Target, a helix-turn-helix conjugative transposon-like domain-containing protein from Clostridium (possibly one domain of it): MLKSAKQELQRVVELAKKGDEKAKENIMLRFKPFVKLYVQAVSPVTRHENDLIKVGMLAVLNAIQSYDINKNNFVEYVEGLIKNSFKHAMEK

Starting binder, an antibody Fv with heavy and light variable domains: VH: EVQLQQSGAELVRPGASVKLSCTASGFTIADDDMHWVKQRPEQGLEWIGRIDLILADIEYDPSFQGKATITADTSSNTAYLELSSLTSEDTAVYYCTRLITDDDEDVIYWGQGTSVTVSS VL: DIQMTQSPASLSASVGETVTITCRASGNVFYLLAWYQQKQGKSPQLLVYNARRLADGVPSRFSGSGSGTQYSLKINSLQPEDFGSYYCQHFSFRGPLTFGGGTKLEVK

A model of the two together, with the target as the first chain:
Amino acid sequence: MLKSAKQELQRVVELAKKGDEKAKENIMLRFKPFVKLYVQAVSPVTRHENDLIKVGMLAVLNAIQSYDINKNNFVEYVEGLIKNSFKHAMEK
Amino acid sequence: EVQLQQSGAELVRPGASVKLSCTASGFTIADDDMHWVKQRPEQGLEWIGRIDLILADIEYDPSFQGKATITADTSSNTAYLELSSLTSEDTAVYYCTRLITDDDEDVIYWGQGTSVTVSS
Amino acid sequence: DIQMTQSPASLSASVGETVTITCRASGNVFYLLAWYQQKQGKSPQLLVYNARRLADGVPSRFSGSGSGTQYSLKINSLQPEDFGSYYCQHFSFRGPLTFGGGTKLEVK
Repeated sequence: MLKSAKQELQRVVELAKKGDEKAKENIMLRFKPFVKLYVQAVSPVTRHENDLIKVGMLAVLNAIQSYDINKNNFVEYVEGLIKNSFKHAMEK
Repeated sequence: EVQLQQSGAELVRPGASVKLSCTASGFTIADDDMHWVKQRPEQGLEWIGRIDLILADIEYDPSFQGKATITADTSSNTAYLELSSLTSEDTAVYYCTRLITDDDEDVIYWGQGTSVTVSS
Repeated sequence: DIQMTQSPASLSASVGETVTITCRASGNVFYLLAWYQQKQGKSPQLLVYNARRLADGVPSRFSGSGSGTQYSLKINSLQPEDFGSYYCQHFSFRGPLTFGGGTKLEVK
């Protein structure tokens, strides 16, 4: 049940990595709520909230391209890139 | 409005199993994650695990591996916690809680709790 | 895994006093921290989420602050209904949740 769903997520990530645009869009939509969560946590009332969402979504896209199945869990990898992106954006 | 309605109190014998339910309204569990938390009498809060149907992920605290099984049924909008091989250490109140949401509501909701008493 | 160290474990105070409860995380939690009040026999009630945001209906005498690894809950001008237990909680979108050990706030 959840095992086959994990395999399906991994398949979609691999398609996205190969350039499948629908697969990229699928991954982006799945992670958008998590990006919004981190944006709310770090800048809950800011005029730059939409900019931070954009930064976080770019981190998801970069994660698809840079992800190495042999080194990382994809969800953990995405979380790390999002956090790093927000650390840089907040230093401005 | 978001609500988490949990099943009723359980009185069970050592060695038995119990399956607790948490039914969501105001959101769809397929679009969010659900956590289970244990609180023994006069003790703090212990995380048991979570189920996330968006990311196809389920995770348990190591101390609950083999003790707890978390499942969900999207058609009934219900998450479940099954506890096996019950002992007196499993006597506790068990909560479900929701931690990921859109930004138009409070981000954290708790069920009312289910009391489980393991008694010989 | 992130560990949360909450202090003090117990606190005695009088109505009208200001108290502060602290949570230290073993690593950066990026404001993903909540504070709860729990009355005996009840489920935890959210006070503060995302470290600094007051939940709906929570009196303004409650406030949360902090960043990185250190966070605090402040209660200005304690009221009789504020006595009870308080917990901090960290979460991430992949889990787990981590709870502080709790602070029992008692009337002096």

The site is mostly helical. The heavy chain's CDR-H2 meets target Leu2, Ala5, Lys6, Arg30 and a hydrophobic patch of Phe31, Phe34 and Val75. The light chain covers target Leu37, Tyr38 and Ala41 and reaches charged Glu76 and Lys83. Numbering runs sequentially along each chain; binder residues are labelled heavy or light, and unlabelled residues are the target's.

Every structure and binding outcome here comes from computation, not experiment. Each design is compared with the reference, the best design so far.

Problem: Up, down or flat: predicted binding after heavy L55V and light R52S/R53V?

Solution: Down. In the reference, heavy Leu55 rests on Phe31, Phe34 and Val75, light Arg52 hydrogen-bonds to the Ala41 backbone, and light Arg53 only grazes the target. Shorter side chains may fail to reach these partners, but the variant cannot be placed reliably enough to tell.

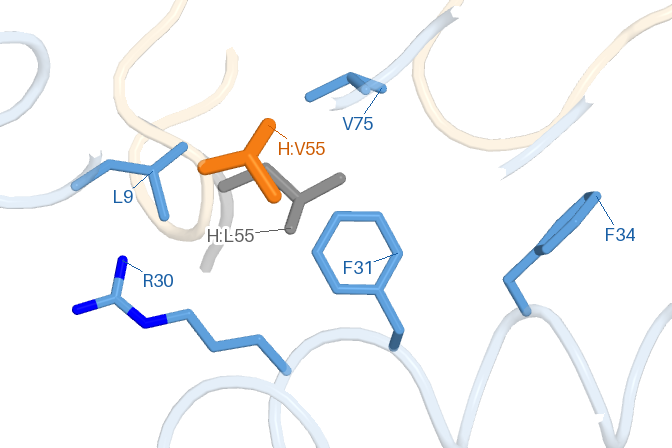
Heavy L55V near Phe31, Phe34 and Val75, with the old side chain gray, the new one orange and target residues blue. Throughout, dashed lines are the polar contacts of just the one model drawn; some don't hold up in repeat predictions, and the text doesn't count them.

Problem: Should I expect heavy D57E/I58L to boost binding?

Solution: No, expect no change. Heavy Glu57 gives up the aspartate's salt bridge to Lys6, while heavy Leu58 takes over the isoleucine's contact with Leu2. The bridge appears dispensable here, and neither substitution is kept.

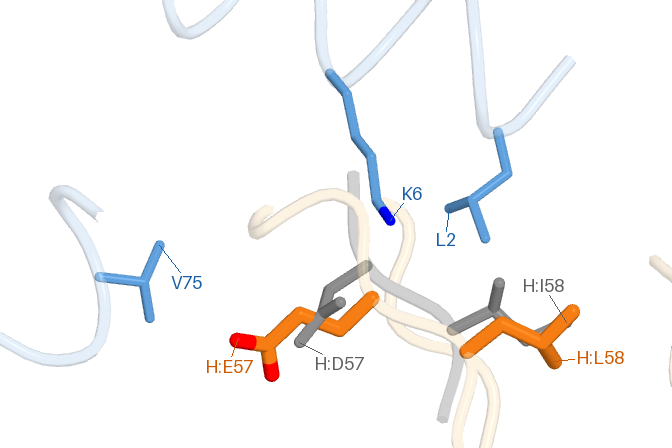
Heavy D57E/I58L with Leu2, Lys6 and Val75.

Problem: Is light R52M/S92L/R94K expected to increase affinity for the target?

Solution: No; a decrease is expected. Methionine cannot reproduce light Arg52's hydrogen bond, leucine puts a nonpolar group beside Tyr38 and Glu79, and lysine may imperfectly replace light Arg94 against Val75 and Glu76. With no dependable model of the complex, these remain guesses.

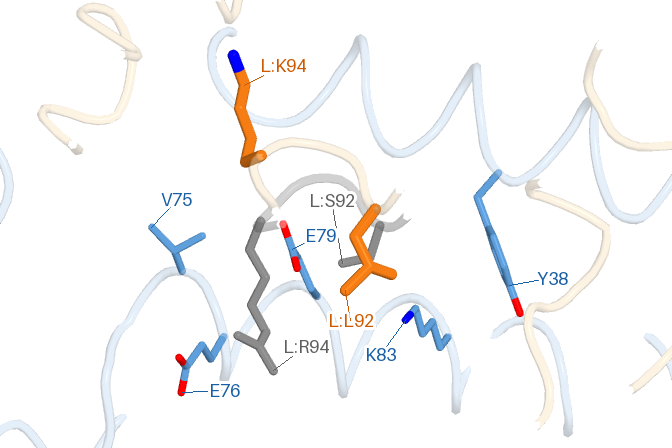
Light S92L/R94K with Tyr38, Val75, Glu76, Glu79 and Lys83.

Problem: What happens to predicted binding when the binder carries heavy I54G and light F91L?

Solution: It probably stays level. Heavy Gly54 loses the packing against Arg30 but retains the hydrogen bond, which comes from the binder's backbone. Light Leu91 lets go of Leu37. Neither original side chain seems essential, and the reference stands.

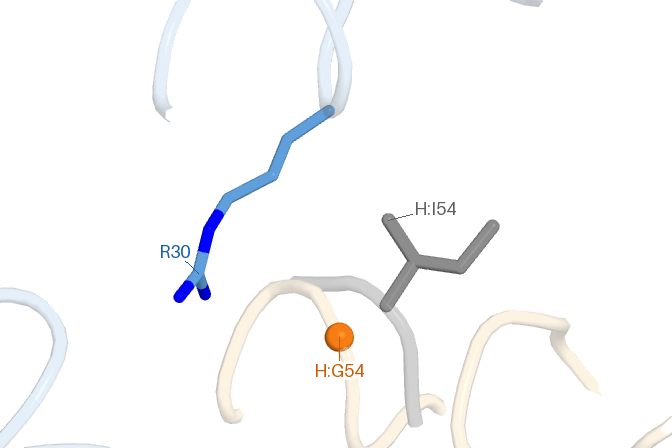
Heavy I54G beside Arg30.

Problem: Up, down or flat: predicted binding after heavy I54L and light N50F/F91L?

Solution: Flat. Light Phe50 spreads over Leu37, Gln40 and Ala41, where asparagine met only Ala41. Light Leu91 again leaves Leu37, and heavy Leu54 keeps only the backbone bond to Arg30. Gains and losses may cancel; nothing is carried forward.

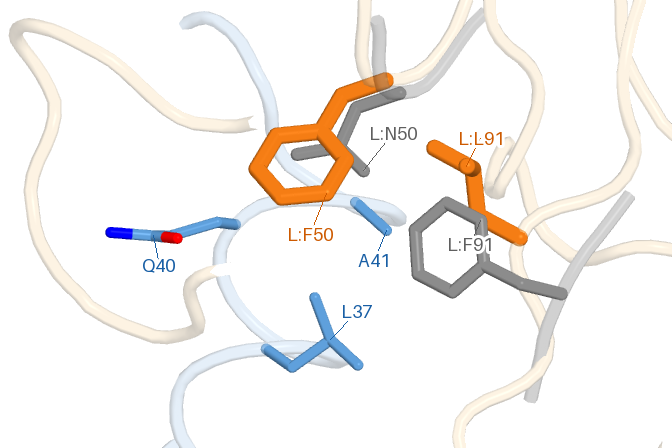
Light N50F/F91L with Leu37, Gln40 and Ala41.

Problem: Should I expect light Y31A/F93N to boost binding?

Solution: No, expect a decline. In the reference, light Tyr31 covers Ala41, Val42 and Met90, and light Phe93 lies against Phe31 and Phe34. Removing both rings plausibly strips away hydrophobic contact, although the variant's position on the target is uncertain.

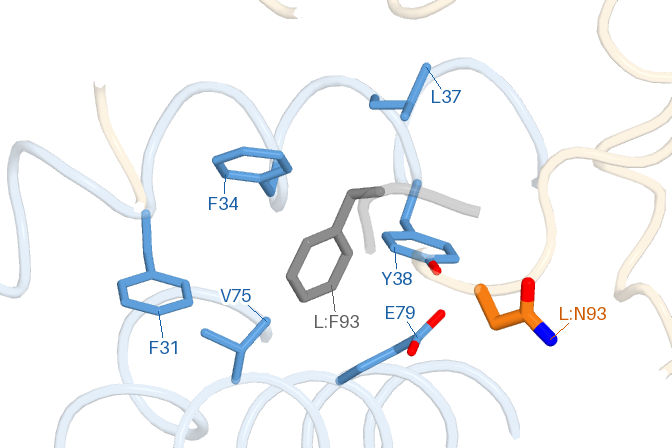
Light F93N, laid onto the earlier design's pose, near Phe31, Phe34 and Tyr38.

Problem: Is heavy I51R/L55I/D103F expected to increase affinity?

Solution: No; no change is expected. Heavy Phe103 reaches Lys36, Val39, Gln40, Glu49 and Ile53, whereas aspartate only brushed Gln40. But heavy Ile55 leaves the hydrophobic patch for Ala5, heavy Ala56 and heavy Ile58 lose their contacts, and heavy Arg51 finds no lasting partner. One grip seems traded for another, and the reference stays.

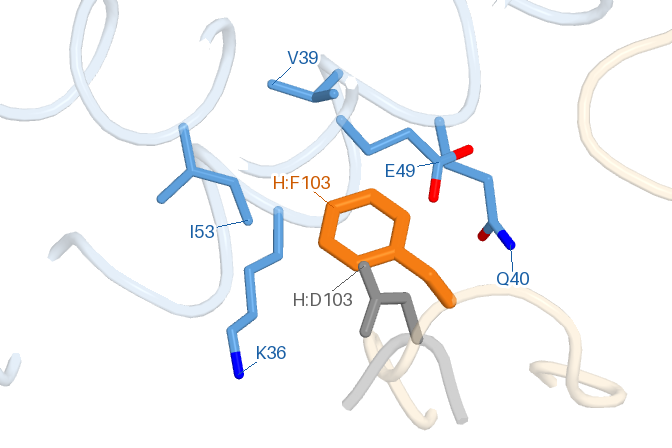
Heavy D103F with Lys36, Val39, Gln40, Glu49 and Ile53, the old binder laid onto the new pose.

Problem: What happens to predicted binding with heavy I54N and light S92D?

Solution: It probably improves greatly, and this design becomes the reference. Heavy Asn54 preserves the contacts with Arg30 and adds a hydrogen bond to that residue's backbone. Light Asp92, replacing a barely engaged serine, hydrogen-bonds to Tyr38 and forms a salt bridge with Lys83, despite the like charge of nearby Glu79. Both supply well-matched polar groups, so the credit cannot be divided.

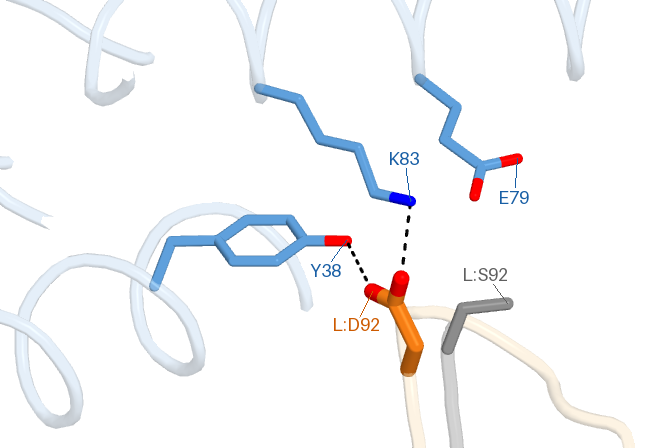
Light S92D with Tyr38, Glu79 and Lys83.

Problem: Up, down or flat: predicted binding after heavy D103R and light F30D?

Solution: Down. Light Phe30 lies on Met90 and Glu91, but aspartate, small and charged, abandons both. Heavy position 103 loses its backbone hydrogen bond to Lys36, and light Leu32 slips off Leu37. The missing ring is a plausible cause, though not an isolated one.

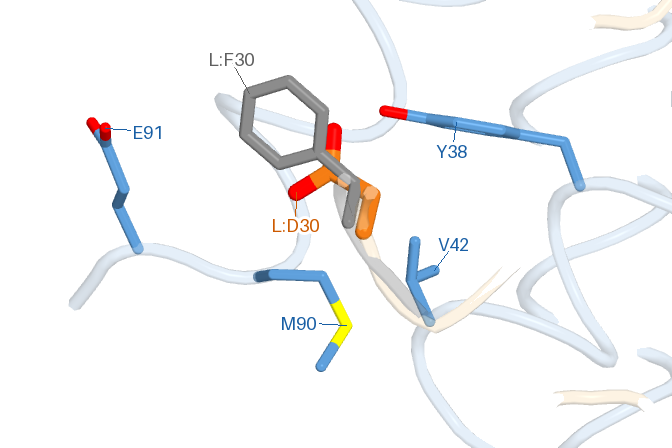
Light F30D with Tyr38, Val42, Met90 and Glu91.

Problem: Should I expect heavy T101I and light R53K to boost binding?

Solution: No, expect a decline. In the current reference, light Arg53 bonds to the backbones of Gln40 and Ser43 and pairs with Glu49. Lysine keeps only the Gln40 bond, perhaps because its single amino group cannot span as many partners. Heavy Ile101 gains Leu37, but heavy Ile100 loses Pro33 and Phe34.

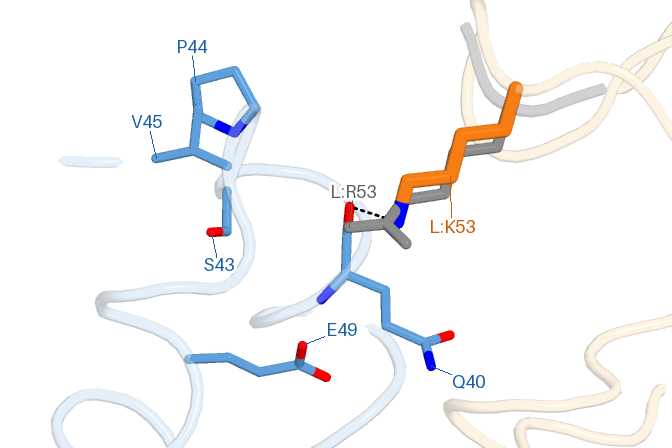
Light R53K with Gln40, Ser43 and Glu49.

Problem: Is heavy I58L/D103R expected to increase affinity?

Solution: Yes, an increase is expected, and both substitutions enter the reference. Heavy Leu58 still touches Leu2, heavy Arg103 keeps the backbone bond to Lys36, and heavy Asp106 newly rests against Lys36. These small changes hardly explain the gain. Each substitution appeared earlier, with another partner, in a design predicted to be no better, so context seems to matter.

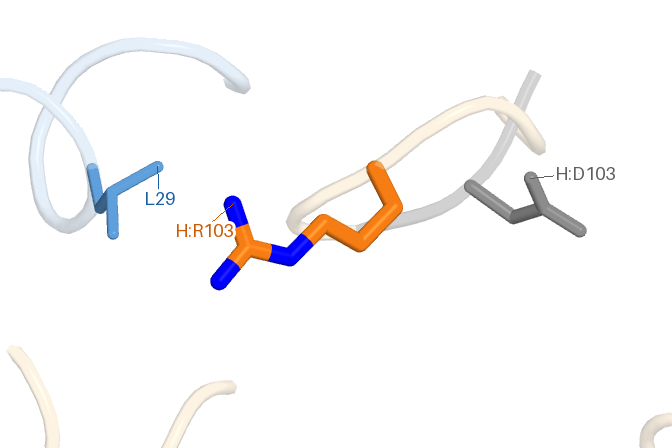
Heavy D103R with Leu29.

Problem: What happens to predicted binding with heavy T28S/I100Y/D102T?

Solution: It probably improves, making this the reference. Heavy Tyr100 retains Pro33 and Phe34 while releasing Leu37, and heavy Thr102 settles on Pro33, which aspartate only skimmed. An aromatic ring and an uncharged neighbour may suit this nonpolar surface better. Heavy position 28 stays out of contact, while heavy Arg103 and heavy Asp106 lose their hold on Lys36.

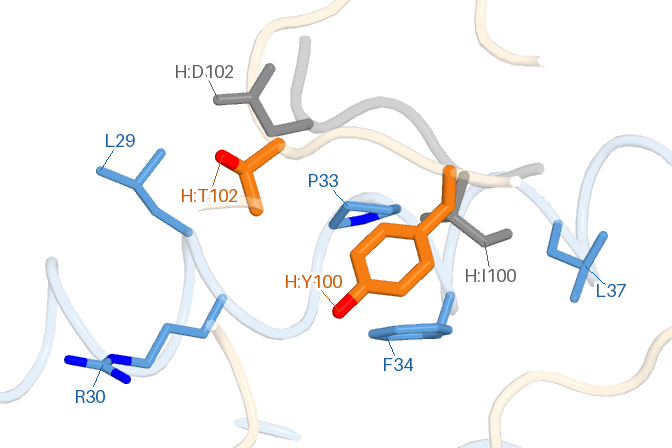
Heavy I100Y/D102T with Pro33, Phe34 and Leu37.

Problem: Up, down or flat: predicted binding after light R53A/F93T/R94Y?

Solution: Down, sharply. Light Ala53 forfeits arginine's bonds to the Ser43 and Val45 backbones and its salt bridge with Glu49. Light Tyr94 still lies on Val75 and Glu79 but has no charge to pair with the glutamate. Light Thr93 keeps Phe34 and gains Leu37 and a hydrogen bond to Tyr38, apparently too little to compensate.

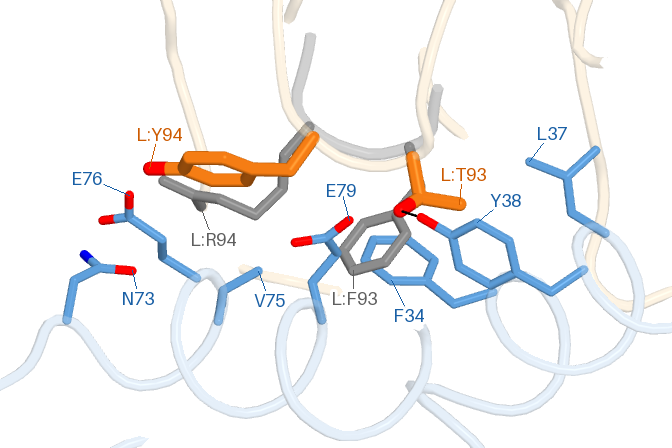
Light F93T/R94Y with Phe34, Tyr38, Val75 and Glu79.

Problem: Should I expect heavy Y100D and light D92E to boost binding?

Solution: No, expect a steep decline. Heavy Asp100 leaves Pro33 and Phe34, a poor setting for a charge. Light Glu92 has the same charge as aspartate yet loses both the Tyr38 bond and the Lys83 salt bridge, suggesting that length matters there. Either loss could dominate.

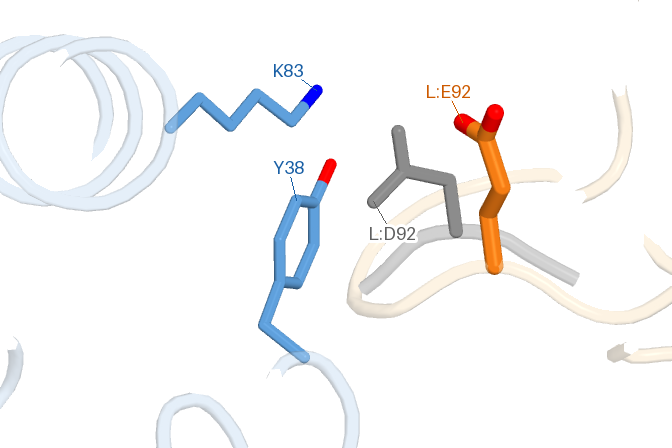
Light D92E with Tyr38 and Lys83.

Problem: Is heavy L55I/A56I/T101V expected to increase affinity?

Solution: No; a decrease is expected. Heavy Ile56 adds Leu2 and Leu9 to alanine's contacts, but heavy Ile55 loses Phe34, and heavy Val101 remains marginal. Elsewhere, heavy Leu53 leaves Leu2 and light Arg94 leaves Val75. Extra bulk and branching may unseat CDR-H2.

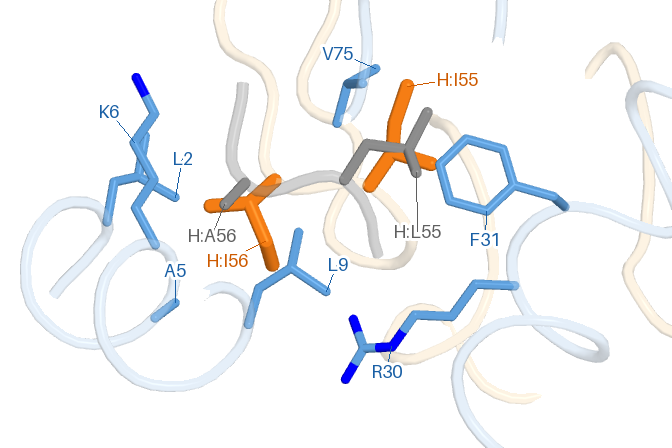
Heavy L55I/A56I with Leu2, Ala5, Lys6, Leu9, Phe31 and Val75.

The best design carries heavy T28S/I54N/I58L/I100Y/D102T/D103R and light S92D. It is predicted to bind far better than the start, and its interface is modelled with confidence.

Final sequence: VH: EVQLQQSGAELVRPGASVKLSCTASGFSIADDDMHWVKQRPEQGLEWIGRIDLNLADLEYDPSFQGKATITADTSSNTAYLELSSLTSEDTAVYYCTRLYTTRDEDVIYWGQGTSVTVSS VL: DIQMTQSPASLSASVGETVTITCRASGNVFYLLAWYQQKQGKSPQLLVYNARRLADGVPSRFSGSGSGTQYSLKINSLQPEDFGSYYCQHFDFRGPLTFGGGTKLEVK

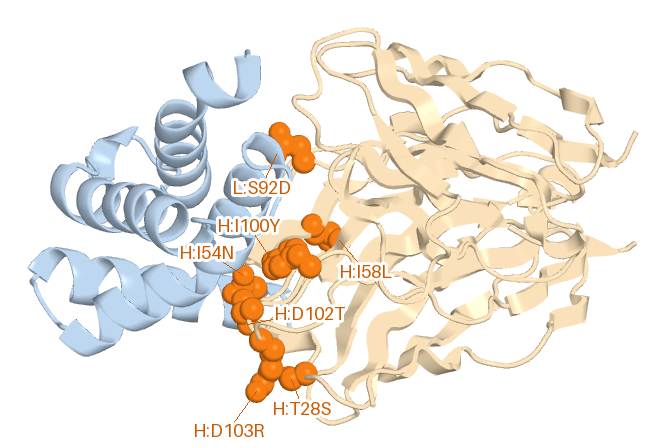
The whole final complex, with the target pale blue, the binder pale orange and side chains that differ from the start as orange spheres.

The predictions favor a hydrophobic centre: heavy Leu55 on Phe31, Phe34 and Val75, heavy Tyr100 and heavy Thr102 over Pro33, and light Phe93 on Phe34. Light Leu32 covers Leu37 and Tyr38, while the rings of light Phe30 and light Tyr31 extend the packing to Met90 and Ala41.

Around this centre, they favor polar groups of the proper reach: heavy Asn54 at the Arg30 backbone, light Asp92 between Tyr38 and Lys83, and arginines at light 52, 53 and 94 for the Ala41 backbone, Glu49 and Glu79, respectively.

They disfavor acids at heavy 100 or light 30, a longer acid at light 92, replacing those light-chain arginines, and crowding CDR-H2 with branched side chains. Because the substitutions come in groups, each single-position preference is an inference.